# Side-chain swaps in an antibody against a halobacterial zinc finger protein

The target is a small CPxCG-related zinc finger protein from Halobacteria: MRCPNCGAPTVVFTIPEAVLDAMPETRPGAALCTRCLTVTPVDEPPDETPDWTAVHETFPTDDEAAATVGALLALVDSLALYRSEIEEIARHAESLGVDVMLVLDRLAADDGVDPHFDIDRRRAQLEQLLE

The starting binder is an antibody Fv: VH: QVQLVQSGAEVKKPGASVKVSCKASGYTFTDNIINWMRQAPGQGLEWMGWISTYNGRKTYADKFQGRVTFTLDTSISTAYMELSRLRSDDTAVYYCARGDDTGVPDYFDYWGQGTLVTVSS VL: DVVMTQSPLSLPVTLGQPASISCRSSQSPLQSFGKVVVHWYLQKPGQSPQLLIYLNSNRASGVPDRFSGSGSGTDFTLKISRVEAEDVGVYYCMQVFKGRFTFGQGTKLEIK

Predicted starting complex, target first:
Amino acid sequence: MRCPNCGAPTVVFTIPEAVLDAMPETRPGAALCTRCLTVTPVDEPPDETPDWTAVHETFPTDDEAAATVGALLALVDSLALYRSEIEEIARHAESLGVDVMLVLDRLAADDGVDPHFDIDRRRAQLEQLLE
Amino acid sequence: QVQLVQSGAEVKKPGASVKVSCKASGYTFTDNIINWMRQAPGQGLEWMGWISTYNGRKTYADKFQGRVTFTLDTSISTAYMELSRLRSDDTAVYYCARGDDTGVPDYFDYWGQGTLVTVSS
Amino acid sequence: DVVMTQSPLSLPVTLGQPASISCRSSQSPLQSFGKVVVHWYLQKPGQSPQLLIYLNSNRASGVPDRFSGSGSGTDFTLKISRVEAEDVGVYYCMQVFKGRFTFGQGTKLEIK
Repeated sequence: MRCPNCGAPTVVFTIPEAVLDAMPETRPGAALCTRCLTVTPVDEPPDETPDWTAVHETFPTDDEAAATVGALLALVDSLALYRSEIEEIARHAESLGVDVMLVLDRLAADDGVDPHFDIDRRRAQLEQLLE
Repeated sequence: QVQLVQSGAEVKKPGASVKVSCKASGYTFTDNIINWMRQAPGQGLEWMGWISTYNGRKTYADKFQGRVTFTLDTSISTAYMELSRLRSDDTAVYYCARGDDTGVPDYFDYWGQGTLVTVSS
Repeated sequence: DVVMTQSPLSLPVTLGQPASISCRSSQSPLQSFGKVVVHWYLQKPGQSPQLLIYLNSNRASGVPDRFSGSGSGTDFTLKISRVEAEDVGVYYCMQVFKGRFTFGQGTKLEIK
């Protein structure tokens, strides 16, 4: 599946049950763009675990952990609107052993990633929110 | 109090460039976003783009890509918009506005007074 | 790109009567997990625009409670419960999508 924003390949995944209620819209899956990090809803995600290293070579490889970060990336550009949802999703990722700040730092530093939003600014704001 | 003060009116010929300044006061300049808008006489508001005063990232509206440049001088809390290859339909009042510090997709809480740029032969 | 469509474009109103301005976004609600969020600005004659309503329904500082915003999906409404002379001006809705801002065409409110 190709990104509707920039045309790059996407990683298609199932949104974890644990964070479905935090999402503003209940959708079964999503597609994460490997370049611009745009996340779009998908109504029939495949059953297979995706190759999360297509996003970044150090991206979380546990499927629920990685998909939780994917759900976070769907909302984090609108942090002012979805503060409570973002906090819940980010804390769930942390409970699965994900260092969310480090994941964002690695995405920001990768020349192959060109986010559609100001990832450095959102990382700083998210750090403040989770304090 | 938050204030954005813009440079004075300009008269330019077609093909020239104009550089409008927007000096901020009353808040921490480097924690925000500066947006640029314009309004042709009798017309509506048109967004031109924004620049982050935190890290210098910028987005230009497609219509202005290649003709507009945003720059900053953080030592004097000032943002600049330069528009090149001016045409008569670039005659407008140009505004700067502060985006809030909660994120890129938000709203413009304080606006400059506007700078009239007239392009005529 | 997103297009914001305002209606009506011209709104003559009798003092003390209610007024309503509509704004519709061309953004498909199925393209994102986030909802469409609209802000409203008032530009009084000879002035810079000023923030009136943010995040659909929150009044900016100093805005009287006769102003209210509402909406969902792609359809949004600004209401003035009782128009006063100081409410004259042009009203703009605005949306952001993927870091890009779009204004509606403006609605000119006049006292008739």

The site includes a largely nonpolar patch around Met23, Val39 and Ala74, a helix-and-loop stretch from Asp77 to Tyr82, and a charge-rich region from Asp118 to Arg122. Binder residues are marked HC (heavy chain) or LC (light chain), and unmarked residues belong to the target. Numbering is sequential along each chain, not by an antibody scheme.

All structures and outcomes here are computed, and none is measured. Each variant is compared with the reference, the best design so far, initially the starting binder.

## Asparagine in place of HC Asp106

Problem: What follows from neutralizing this CDR-H3 residue while keeping its shape?

Solution: Predicted affinity decreases. The aspartate only grazes Ala80, and the variant cannot be placed reliably on the target. The charge may matter, but that contact does not explain the loss.

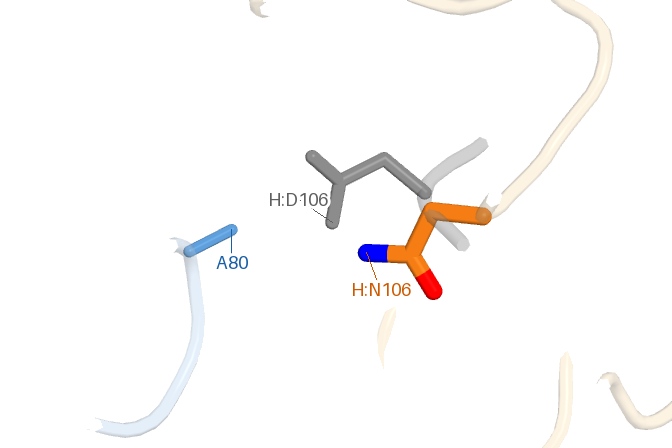
Asparagine (orange) in place of HC Asp106 (gray), with the target's Ala80 in blue. The close-ups each come from a single predicted structure, whose polar contacts are dashed; only those that persist from model to model count as bonds in the text.

## Isoleucine in place of LC Val37

Problem: How does one extra carbon fare at this CDR-L1 position?

Solution: The variant is expected to be a weaker binder. Valine rests against Leu81, whereas isoleucine yields no dependable model of the complex. Space beside Leu81 may be limited.

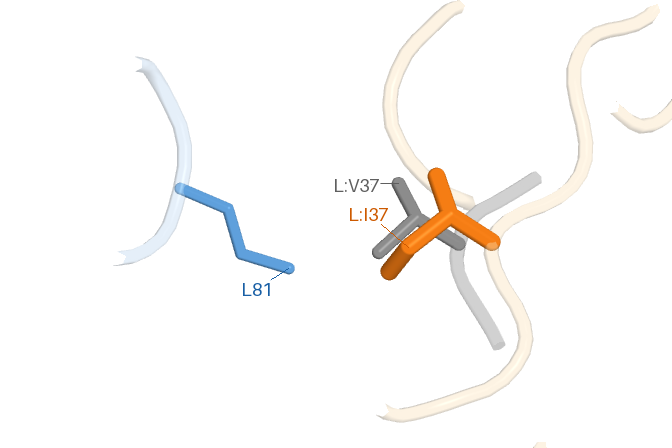
Isoleucine in place of LC Val37, with Leu81.

## Tryptophan in place of LC Lys35

Problem: What happens when a flexible cation in CDR-L1 becomes a broad aromatic?

Solution: The swap is predicted to be harmless but no improvement, so lysine stays. Both residues make a backbone hydrogen bond to Tyr82, and tryptophan also leans against it. The shared bond may count for more than the side chain.

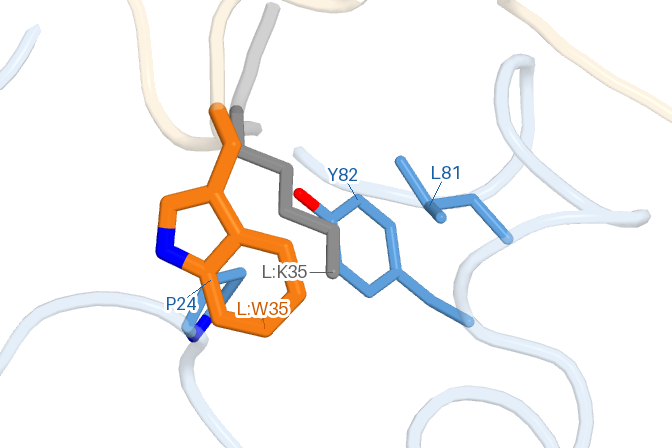
Tryptophan in place of LC Lys35, with Pro24, Leu81 and Tyr82.

## Asparagine in place of HC Ser52

Problem: What does trading a hydroxyl for a larger amide do in CDR-H2?

Solution: The modelled interface deteriorates. Serine lightly touches Asp118, and with asparagine the binding arrangement is uncertain. Perhaps only a short polar group fits here.

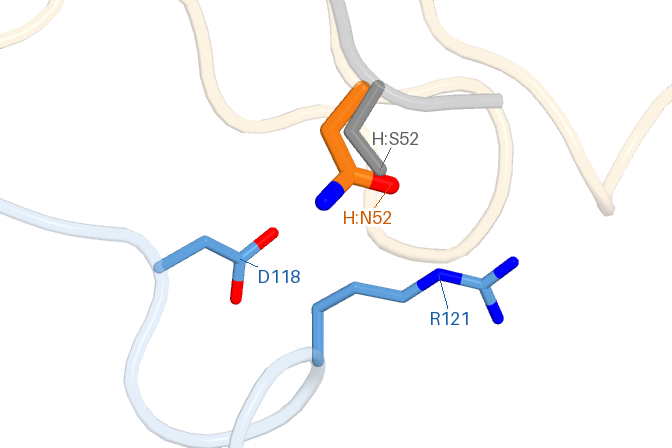
Asparagine in place of HC Ser52, overlaid on the earlier design's pose, with Asp118 and Arg121.

## Glycine in place of HC Val104

Problem: What comes of removing this branched side chain from CDR-H3?

Solution: Predicted affinity increases greatly, and this variant becomes the reference. Valine's packing against Arg122 gives way to a hydrogen bond between the glycine and Ala80 backbones. HC Gly103 bonds likewise with Leu79, and HC Pro105 settles against Ser78 and Leu81. Glycine's small size and conformational freedom probably let the loop lie closely along the target.

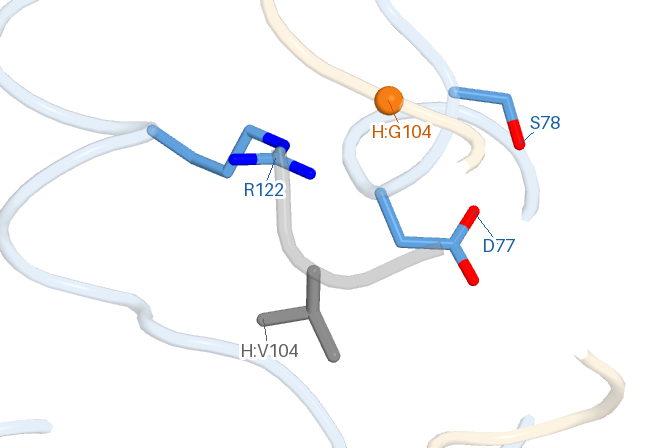
Glycine in place of HC Val104, with the old binder overlaid on the new pose beside Asp77, Ser78 and Arg122.

## Tyrosine in place of HC Gly104

Problem: How does an aromatic ring fare at the same position?

Solution: It is predicted to be very harmful. Tyrosine only brushes Arg122 and Gln125, the backbone bond with Ala80 disappears, and HC Pro105 leaves Ser78 and Leu81. The ring appears to displace the loop.

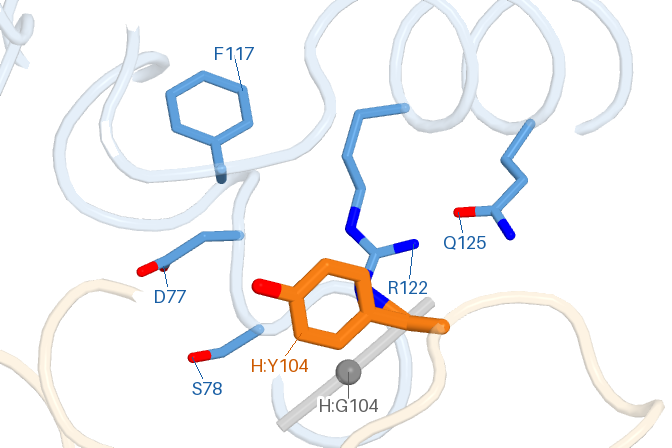
Tyrosine in place of HC Gly104, with Asp77, Ser78, Phe117, Arg122 and Gln125.

## Phenylalanine in place of LC Ser32

Problem: What if this small polar CDR-L1 residue becomes large and hydrophobic?

Solution: A weaker binder is expected. Like serine, the ring skims Glu25 and Pro41, adding only a faint touch on Arg27. LC Leu30 gains a backbone hydrogen bond to Arg27, but LC Phe33 trades Arg27 for Glu25 and Thr40, and LC Lys98 loses His116. The bulk seems to disturb nearby packing.

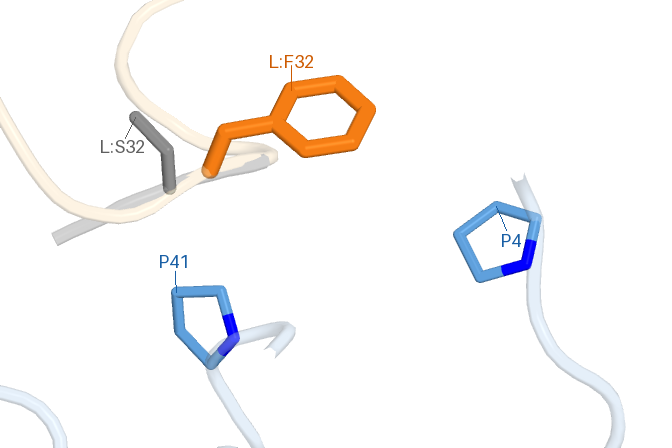
Phenylalanine in place of LC Ser32, with Pro4 and Pro41.

## Valine in place of LC Phe33

Problem: How does a smaller hydrophobe compare with this CDR-L1 ring?

Solution: Predicted affinity decreases sharply. Phenylalanine nestles among Ile15, Met23, Arg27, Ala30, Val39, Pro41 and Ala74. Valine keeps Val39, Pro41 and Ala74 and picks up Pro24 and Glu25, while LC Pro29 gains a backbone bond to Arg27. Valine is probably too short to fill the pocket.

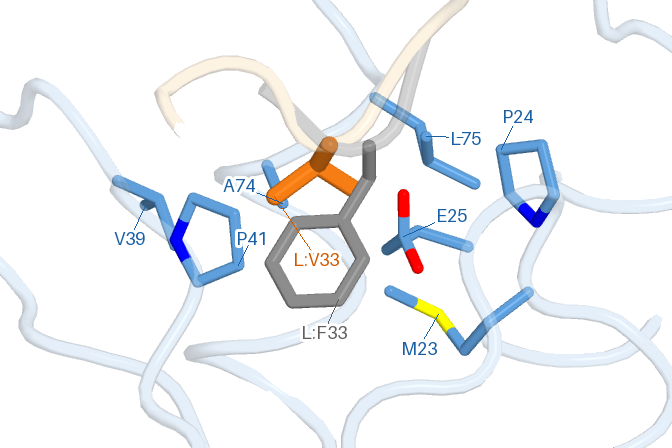
Valine in place of LC Phe33, with Met23, Pro24, Glu25, Val39, Pro41 and Ala74.

## Tyrosine in place of LC Ser32

Problem: What does a hydroxyl-bearing ring do at this CDR-L1 position?

Solution: The modelled interface deteriorates badly. Serine's light contacts with Glu25 and Pro41 give way to a complex too uncertain to interpret. Together with the phenylalanine result, this suggests that large rings fit poorly here.

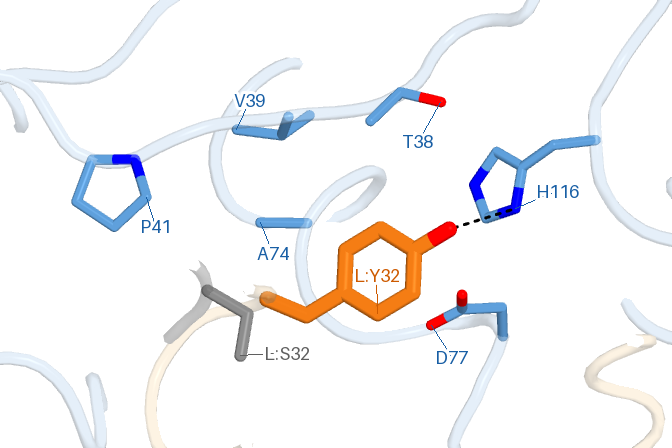
Tyrosine in place of LC Ser32, with Thr38, Val39, Pro41, Ala74, Asp77 and His116.

## Histidine in place of LC Phe33

Problem: What if the CDR-L1 ring is smaller and polar?

Solution: The variant is expected to be a much weaker binder, and no trustworthy placement emerges. Phenylalanine's partners, including Ile15, Met23 and Val39, are mostly nonpolar and would presumably offer little compensation for burying histidine's nitrogens.

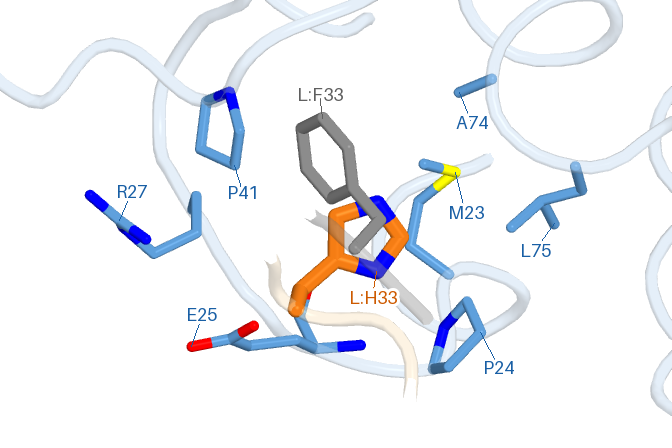
Histidine in place of LC Phe33, overlaid on the earlier design's pose, with Met23, Arg27, Pro41 and Ala74.

## Leucine in place of LC Lys98

Problem: How does exchanging a charge for a branched hydrocarbon affect CDR-L3?

Solution: The swap is predicted to be helpful and joins the reference. Lysine lies against Thr38 and His116; leucine keeps both and adds Asn5. It plausibly covers this surface without the cost of partly burying a charge.

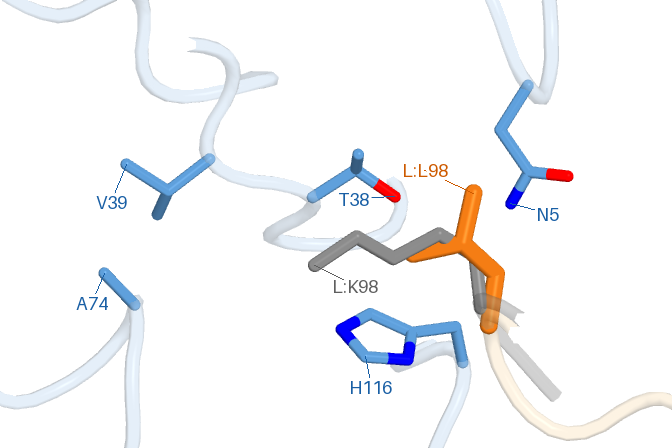
Leucine in place of LC Lys98, with Asn5, Thr38 and His116.

## Serine in place of HC Gly104

Problem: What does a small polar side chain do at this CDR-H3 position?

Solution: Predicted affinity decreases steeply. Serine merely grazes Ala80 and Arg122. The backbone bond with Ala80 shifts to HC Gly103, which loses its bond to Arg122, and HC Trp50 parts from Phe117 and Asp118. Even a small side chain apparently shifts the loop.

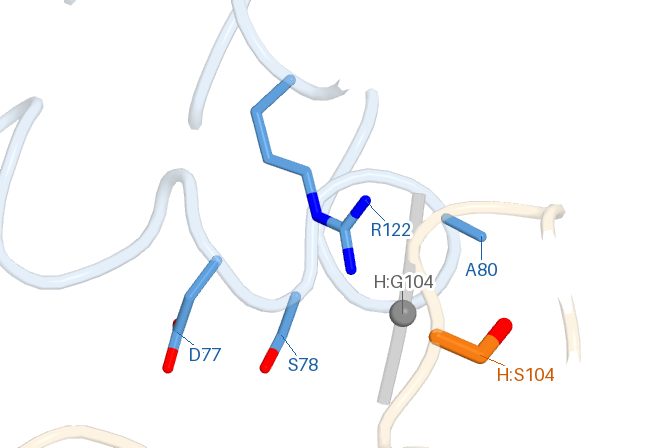
Serine in place of HC Gly104, with Asp77, Ser78, Ala80 and Arg122.

## Asparagine in place of HC Gly104

Problem: Asparagine often adopts backbone shapes typical of glycine, so how does it compare?

Solution: It is predicted to be harmful. Faint contacts with Ala80, Leu81 and Arg122 replace the backbone bond. HC Asp101 gains a salt bridge with Arg121, but HC Thr30 loses its backbone bond there, and HC Trp50 again leaves Phe117 and Asp118. Asparagine seems unable to reproduce glycine's fit.

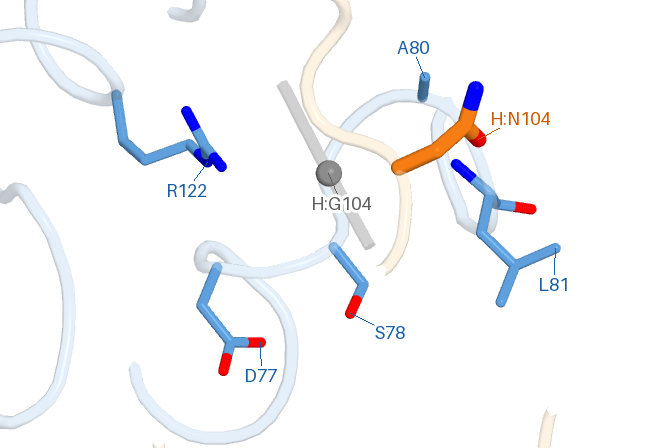
Asparagine in place of HC Gly104, with Ala80, Leu81 and Arg122.

## Glycine in place of HC Tyr54

Problem: What follows from deleting this aromatic side chain in CDR-H2?

Solution: Predicted affinity is about unchanged, and the reference keeps tyrosine. Packing against Asp120 vanishes, glycine finds no lasting partner, and HC Thr30 loses its backbone bond to Arg121. Gains elsewhere may compensate: HC Asn55 hydrogen-bonds to Asp118, while HC Asp101 and HC Asp106 form salt bridges with Arg121.

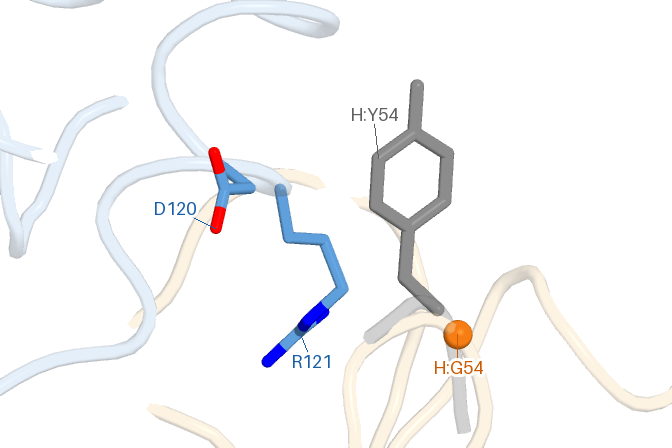
Glycine in place of HC Tyr54, with Asp120 and Arg121.

## Valine in place of LC Gly34

Problem: What happens when this CDR-L1 glycine acquires a branched side chain?

Solution: The modelled interface improves, making this the reference. Glycine scarcely reaches Tyr82, whereas valine packs against it and Ser78, probably filling spare room. Heavy-chain shifts may also contribute. HC Ile33 meets Arg121, HC Tyr54 meets Ala124, and HC Asp100 gains a backbone bond to Arg121. Meanwhile, HC Thr30 and HC Asp31 lose backbone bonds to Arg121, as does HC Asp101 to Gln125.

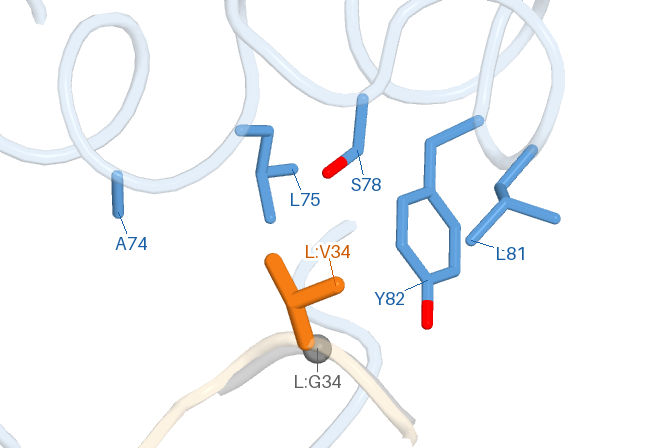
Valine in place of LC Gly34, with Ser78, Leu81 and Tyr82.

## Proline in place of HC Gly104

Problem: How does a rigid residue fare at this point in CDR-H3?

Solution: This variant is expected to be a weaker binder. Proline keeps a backbone bond with Ala80, adds another with Leu79, and presses against Asp77 and Arg122. However, HC Trp50 loses Phe117 and Asp118, and HC Tyr54 loses Ala124. These distant losses may outweigh the local gains.

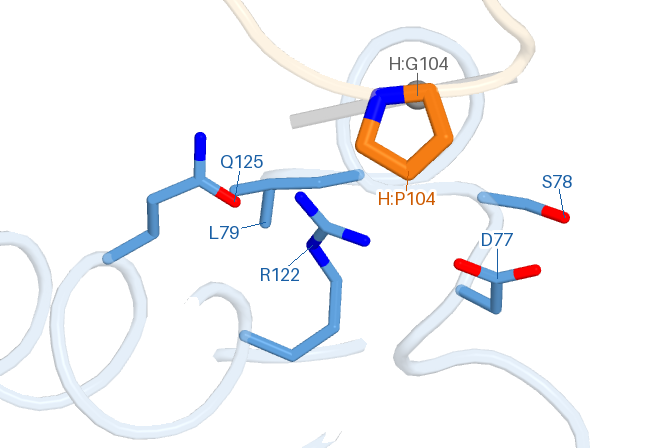
Proline in place of HC Gly104, with Asp77, Ser78, Leu79 and Arg122.

## What this target wants from a binder

The best design overall combines HC Gly104, LC Leu98 and LC Val34, and is expected to be a much stronger binder than the start: VH: QVQLVQSGAEVKKPGASVKVSCKASGYTFTDNIINWMRQAPGQGLEWMGWISTYNGRKTYADKFQGRVTFTLDTSISTAYMELSRLRSDDTAVYYCARGDDTGGPDYFDYWGQGTLVTVSS VL: DVVMTQSPLSLPVTLGQPASISCRSSQSPLQSFVKVVVHWYLQKPGQSPQLLIYLNSNRASGVPDRFSGSGSGTDFTLKISRVEAEDVGVYYCMQVFLGRFTFGQGTKLEIK

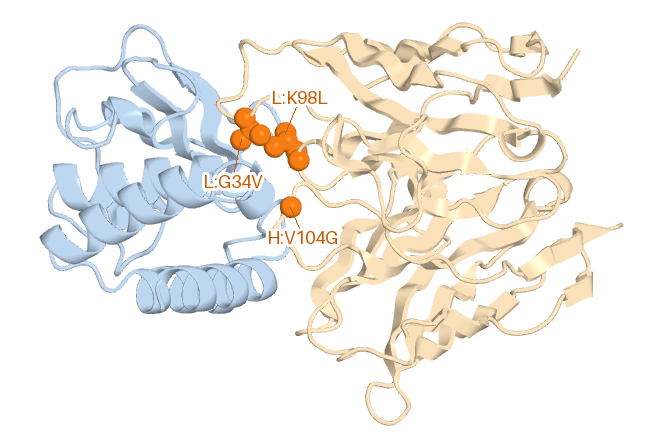
The final complex, with the target pale blue, the binder pale orange and side chains that differ from the start as orange spheres.

In the heavy chain, the predictions favor HC Gly104, where CDR-H3 pairs its backbone with Leu79 and Ala80. Valine, tyrosine, serine, asparagine and proline all do worse there. They also favor a short hydroxyl at HC Ser52 and an acid at HC Asp106 over asparagine. In the final model, the serine hydrogen-bonds to Asp118, and the aspartate forms salt bridges with Arg121 and Arg122 despite lying near Asp77. HC Trp50 is never swapped, but several weaker-modelled variants lose its packing against Phe117 and Asp118.

In the light chain, the predictions favor a large nonpolar ring at LC Phe33, supported by modest hydrophobes: LC Val34 against Ser78 and Tyr82, LC Val37 against Leu81, and LC Leu98 against Asn5, Thr38 and His116. They argue against shrinking that ring or making it polar, lengthening LC Val37, or putting an aromatic in place of LC Ser32.

LC Lys35 and HC Tyr54 each tolerate the swap tried. Across the site, the predictions favor residues that preserve the fit of neighboring loops, since added local contact alone does not reliably improve the modelled interface.